# Minibinder substitutions against the nuclease RuvC

The target was the Holliday junction nuclease RuvC from Bacillales.

Target sequence: MTTAAKKRNDTARYLGLDLSLSPGLAVIDVKNRIPTLVYAGSVATSTDDNDAVRSSVVESFVASNIYAYRPFDLVLREDFIAGRNKRATQTIFNAWTAADRALHTYGYTVADVKPPLSPTSVKKIITGNGRAEKPEVAEAVRKLLRLPAEYKFAAGYDDSDAAAVVLAWLIRENLIDTKE

Starting binder sequence: DDEGRWRPVSVLSVSVNGDDLLVLTFMRFGDRPASAVVRIRDGKVSLVAAFDDDLEEDFRLDDDGRLRVRLRRRR

Backbone model:
């Protein structure tokens, strides 16, 4: 096995991240304005493990997927708006740091996109409804990626949410065709 | 593919966490990547997380202390 895949001619590769202590990750290729799914996955960390172990699992999940699917042309992450729940905020930023460590190991940084990819914006771009539920988002993602009707995302939809981040950015930047 | 056979793993990282080693493994099953985090404690190995929902992973240490994996498709 080669240690690095050859970059595909005229294909751009995007890494999308939905970060929490149950992270989702997606790898999407775009060629001739057509997006295709290379990988979508997620991992659950155990609440019986302390935050250090949980963060190590998140870092490892991201690192292994970077190793497997690199090189990437852009790394995208859904924005986070801190709420009143101190513990929830702490766990999200623990996951952000864990992912950043994995990214830095391989020479990547999350892109600083403007405007940020807020959860409401992602949902609005993907489905037309900024308050769309996760199954509605996942169905729109399936259609945009031209996946079979029986394709199944993870039960928590963290993998489809990661794909949605990439697709929302691609649509906003007019880099893909969205039909049909 | 090497379904059902014990095979070596690639190790992408090792970290120390108290009395545990946390080992990030990387394997391929056919063309698909398969990775996991395993815990090694007191000469025993256990699975912390597997990153491919379609595979079952069994891990062991051989007599020389080398980590081995056996992969099968989940039914």

All structures and binding outcomes here were predicted by a model, not measured.

## Strands 1 and 4 along the target's helical face

The first mutant carried S10→E in binder strand 1, and predicted affinity rose over that of the starting design. Serine had made no lasting contact, whereas glutamate hydrogen-bonded to target Y67 and lay against it. The longer side chain probably supplied the reach that serine lacked. Although binder L22 lost its contact with target V53, this mutant became the reference, the design on which further substitutions were made.

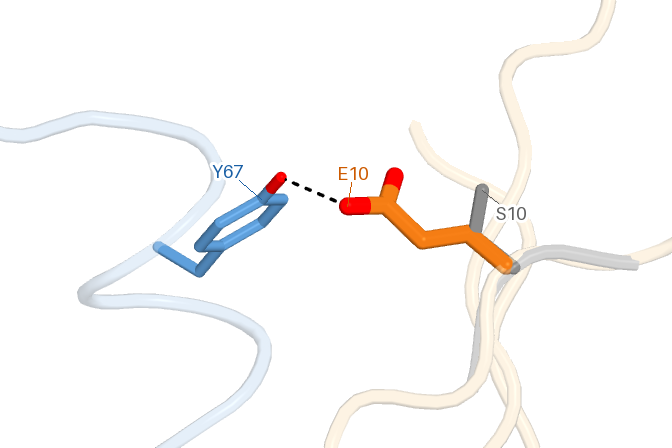
Binder S10→E beside target Y67, with the old side chain in gray, the new one in orange and the target in blue. Each close-up shows one of several predicted models, with close polar atoms joined by dashes; the discussion ignores those that don't recur across predictions.

S15→T and N17→I, both in strand 1, made the binder far less likely to bind, by the model. In the reference, S15 had no steady partner and N17 only grazed target V53. The mutant could not be placed reliably on the target, so there were no new contacts to explain the loss or assign it to either substitution.

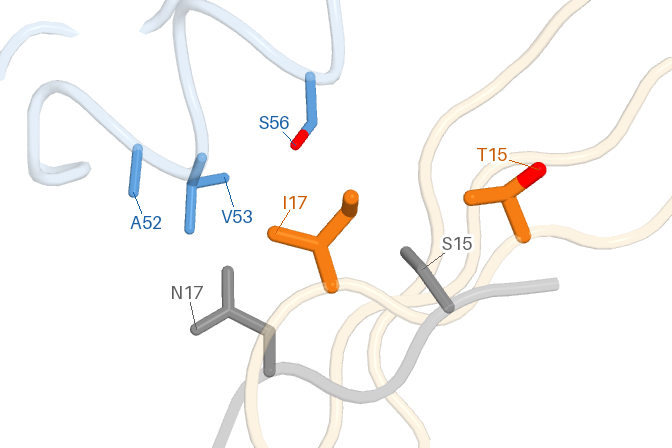
N17→I and S15→T laid onto the reference pose, near target A52, V53 and S56.

Pairing N17→I with A50→N in strand 4 sent predicted affinity down sharply. Binder N17 and A50 had made only glancing contact with target V53 and V43, respectively, and the mutant had no dependable bound arrangement. Isoleucine was common to this mutant and the previous one, but neither tested it alone.

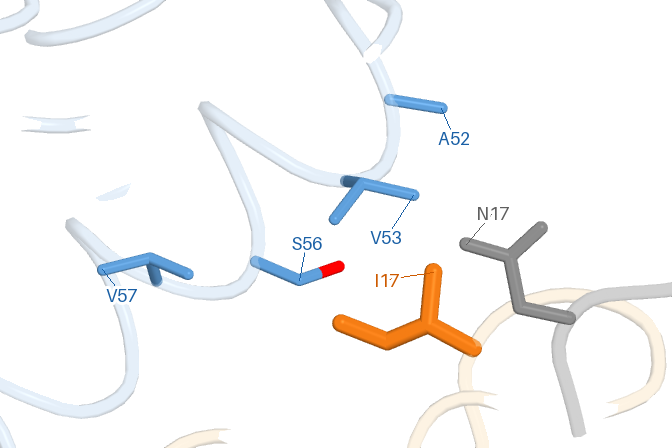
N17→I superimposed on the reference pose, with target A52, V53, S56 and V57.

With L12→Y in strand 1 and V48→F in strand 4, the design was expected to be a much weaker binder. L12 had rested against target S64 and Y67, while V48 just reached target V57. The model settled on no convincing complex. The aromatic rings may have been too bulky for spaces occupied by smaller aliphatic groups, though their effects could not be separated.

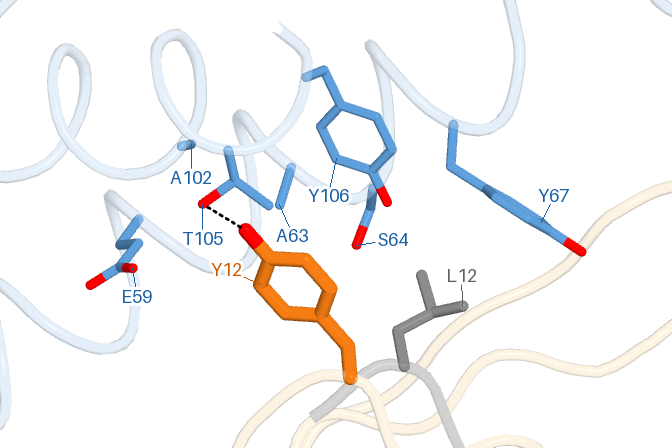
L12→Y among target residues including A63, S64, Y67 and Y106.

The single substitution E10→V lowered predicted affinity. Glutamate had offered target Y67 both a hydrogen bond and a surface to lean on; with valine, the binder's placement became uncertain. Valine is short and its side chain cannot hydrogen-bond, which supported the inference from serine that this position benefited from length and a polar tip together. E10 was kept.

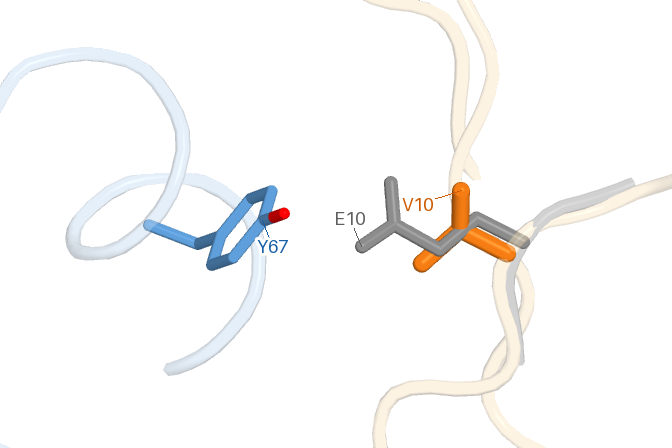
E10→V next to target Y67.

A mutant combining S15→T with N17→E was more likely to bind, by the model. Where asparagine had skimmed target V53, E17 formed a hydrogen bond with target S56, whose hydroxyl is a natural partner for a carboxylate. T15 brushed S56 as well, and binder L22 regained its contact with V53. The new bond was a plausible contributor, but the share due to threonine was unknown. Both substitutions joined E10 in the reference.

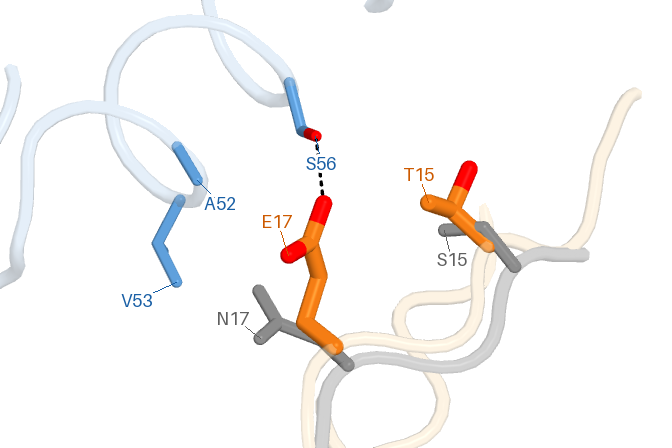
N17→E and S15→T facing target A52, V53 and S56.

## The F51 loop and the patch around target Y67

Predicted affinity fell with E17→D in strand 1 and F51→L in a binder loop. Aspartate, one methylene shorter than glutamate, lost the bond to target S56 and scarcely reached V53. F51 had nestled against target V43, V57, S60 and F61, a largely nonpolar patch, and leucine kept these partners except for V57. The contact of binder L22 with V53 and the salt bridge from binder R39 to target D49 also disappeared. Either smaller side chain could have been responsible.

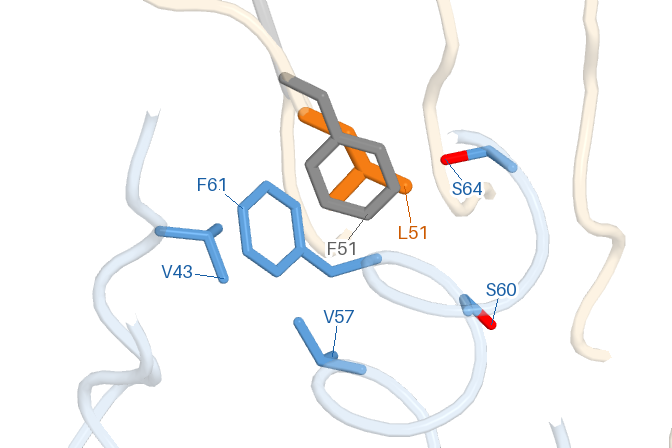
F51→L with target V43, V57, S60, F61 and S64.

E10→P in strand 1 together with F26→R in strand 2 gave a design expected to bind far more weakly. E10 had bonded to target Y67, and F26 had covered Y67 and A68; no trustworthy complex was found for the mutant. Both substitutions removed a partner of the same tyrosine, and proline, which lacks a backbone amide hydrogen, may also have disturbed the strand.

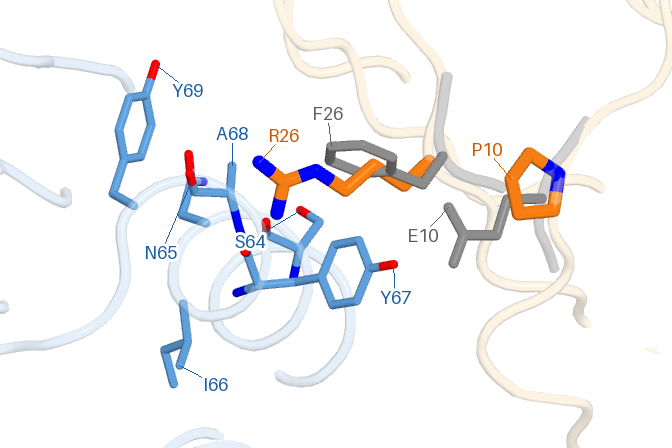
F26→R and E10→P overlaid on the reference pose, with target residues S64 through Y69.

Substituting S35→F and V37→L in strand 3 left the design less likely to bind, by the model. S35 and V37 had only lightly touched target S64 and S60, respectively. F35 now pressed against target S64, Y67 and A68, and L37 against S56, V57 and S60. However, binder E10 lost its hold on Y67, hydrogen bond included, and binder L12 came away from S64. The added bulk seemed to have made new contacts at the expense of more useful ones.

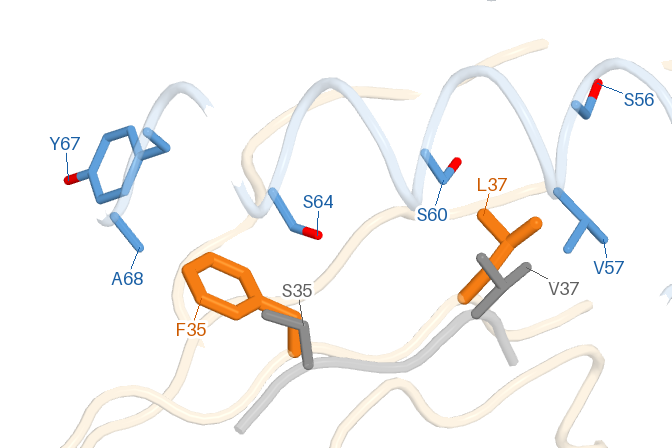
S35→F and V37→L opposite target S56, V57, S60, S64, Y67 and A68.

R28→V in strand 2 and P33→Y in strand 3 produced a large fall in predicted affinity. R28 had been at the fringe of target A68, while P33 sat against A68 and Y69. The mutant's position on the target was unresolved. Losing proline's compact, rigid ring may have mattered, but so may losing the arginine.

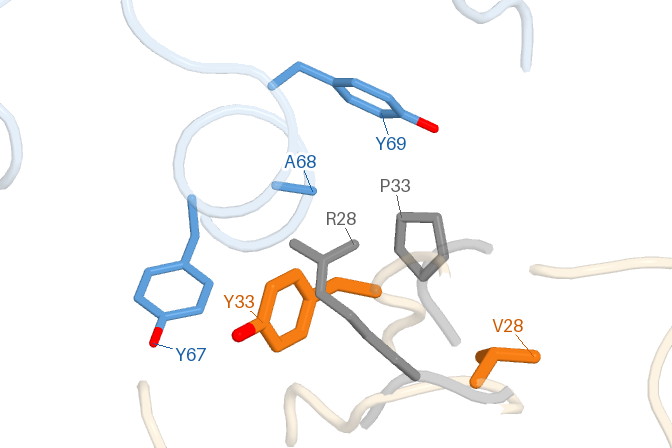
P33→Y and R28→V mapped onto the reference pose, beside target Y67, A68 and Y69.

## Position 17 and strand 2

With E17→P alone, the design was much less likely to bind, by the model. Glutamate had hydrogen-bonded to target S56, and the proline mutant yielded no reliable binding geometry. Proline could not supply that side-chain bond, and its constrained backbone probably suited strand 1 poorly.

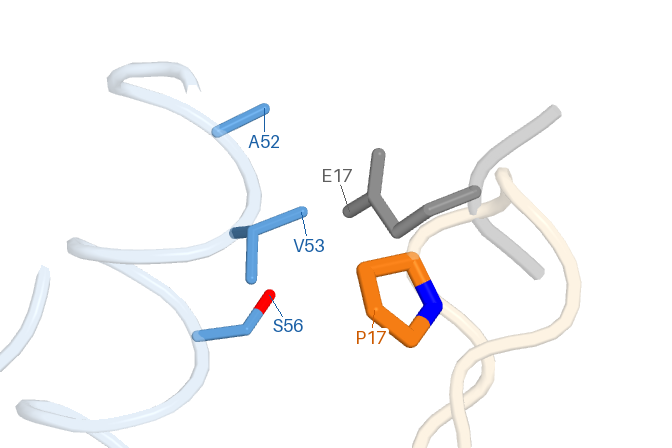
E17→P placed on the reference pose, near target A52, V53 and S56.

Predicted affinity dropped steeply for L24→F in strand 2 combined with F51→M in the loop. L24 had lain against target S60 and S64, whereas phenylalanine shifted to S56, E59 and S60. M51 retained all the partners of F51, and binder V37 gained contact with target V57. The contacts alone did not explain so large a loss. A rigid ring at position 24 or a flexible chain at position 51 might have fitted less well while still touching the target.

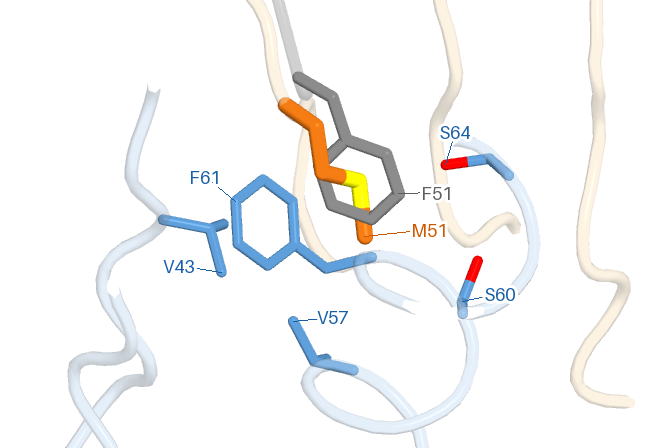
F51→M amid target V43, V57, S60, F61 and S64.

On its own, F26→R was expected to give a far weaker binder. The phenyl ring had rested on target Y67 and A68, and with arginine the model found no credible placement. This substitution was therefore enough for a large loss without the proline at position 10. A tyrosine ring and an alanine methyl group presumably favored a flat, nonpolar partner over a flexible, charged one.

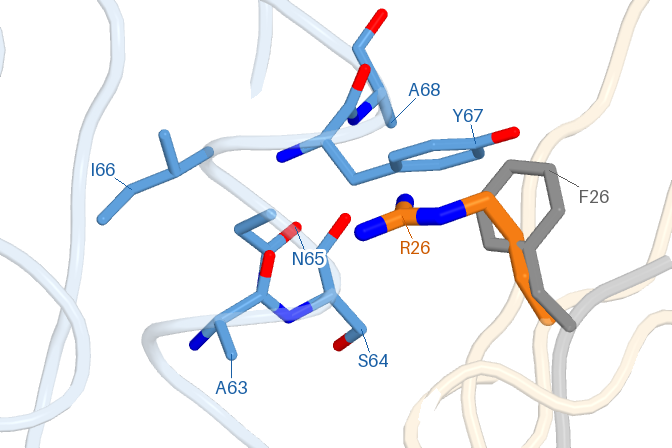
F26→R laid over the reference pose, with target residues A63 through A68.

L24→S left predicted affinity about the same. Leucine's packing against target S60 and S64 gave way to a hydrogen bond between the new serine and S60. Because these target residues are small and polar, a hydroxyl could apparently make up for the lost nonpolar surface. The reference retained L24.

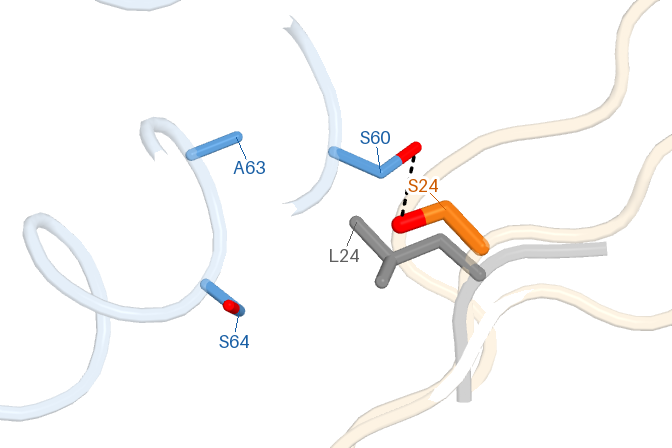
L24→S alongside target S60, A63 and S64.

## The edges of the helical face

The mutant with P33→F in strand 3 and V48→H in strand 4 was less likely to bind, by the model. Phenylalanine met target A68 and Y69, as proline had. Position 48 remained marginal, grazing target V53 and V57 instead of D49 and V57. The losses lay elsewhere: binder L22 left target V53, binder F51 left V57, and the salt bridge between binder R39 and target D49 broke. This suggested a shift in how the binder sat, which either substitution could have caused.

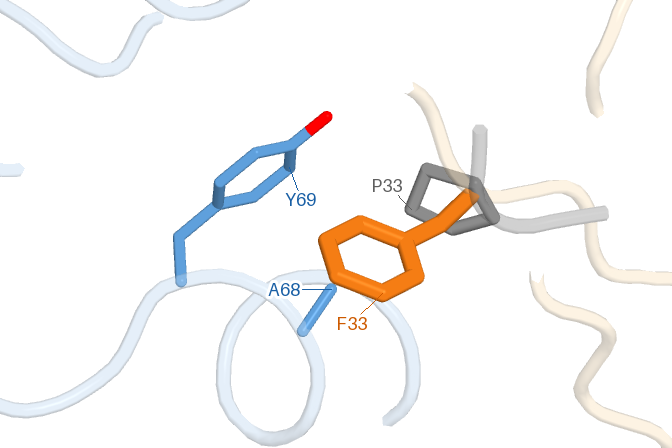
P33→F beside target A68 and Y69.

E17→I in strand 1 with T25→A in strand 2 raised predicted affinity greatly, and this mutant became the reference. Position 17 exchanged its hydrogen bond to target S56 for packing against A52 and V53, nonpolar residues well matched to isoleucine. Position 25 had no steady target contact before or after. Yet the earlier S15→T, N17→I mutant, which fared very poorly, differed from this one only in retaining T25. Alanine at position 25 was thus decisive when I17 was present. The contacts did not show why; since side chains alternate along a strand, A25 probably faced away from the target and may have acted through the binder's own fold.

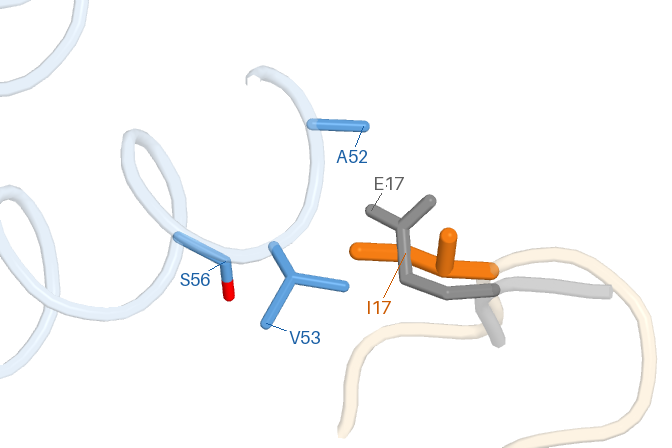
E17→I facing target A52, V53 and S56.

## The interface as a whole

The best design overall carried S10→E, S15→T, N17→I and T25→A. It was expected to be a far stronger binder than the starting design, and its interface was modelled with confidence.

Final binder sequence: DDEGRWRPVEVLSVTVIGDDLLVLAFMRFGDRPASAVVRIRDGKVSLVAAFDDDLEEDFRLDDDGRLRVRLRRRR

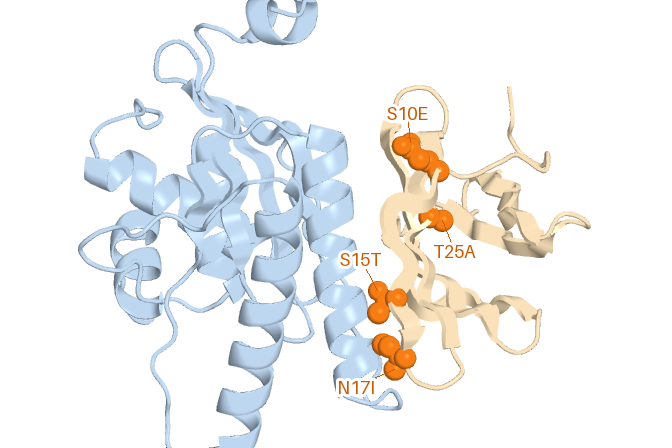
The whole final complex, with the target in pale blue, the binder in pale orange and the side chains that differ from the start as orange spheres.

The predictions favored a binder whose strands covered the target's helical face from A52 to Y69. Around target Y67, they favored glutamate at binder position 10 for its hydrogen bond and phenylalanine at 26 for nonpolar packing, with binder L12 and P33 completing that end. At target A52 and V53, they favored isoleucine at binder position 17 provided it came with alanine at 25; with threonine there, the glutamate version fared best.

Binder F51 filled the patch around target V43 and F61, although it was only ever replaced alongside another substitution. Position 24 accepted either leucine or serine opposite target S60. The best design also placed binder L22 on target V53 and binder A49 on V57, with a hydrogen bond from binder S35 to target S64 and a salt bridge from binder R39 to target D49. These supporting contacts were not tested individually.

The predictions disfavored valine at binder position 10, proline at 17 and arginine at 26. They also went against every paired substitution that put a new aromatic ring at 12, 24, 33, 35 or 48, suggesting that preserving the existing fit counted for more than adding bulk.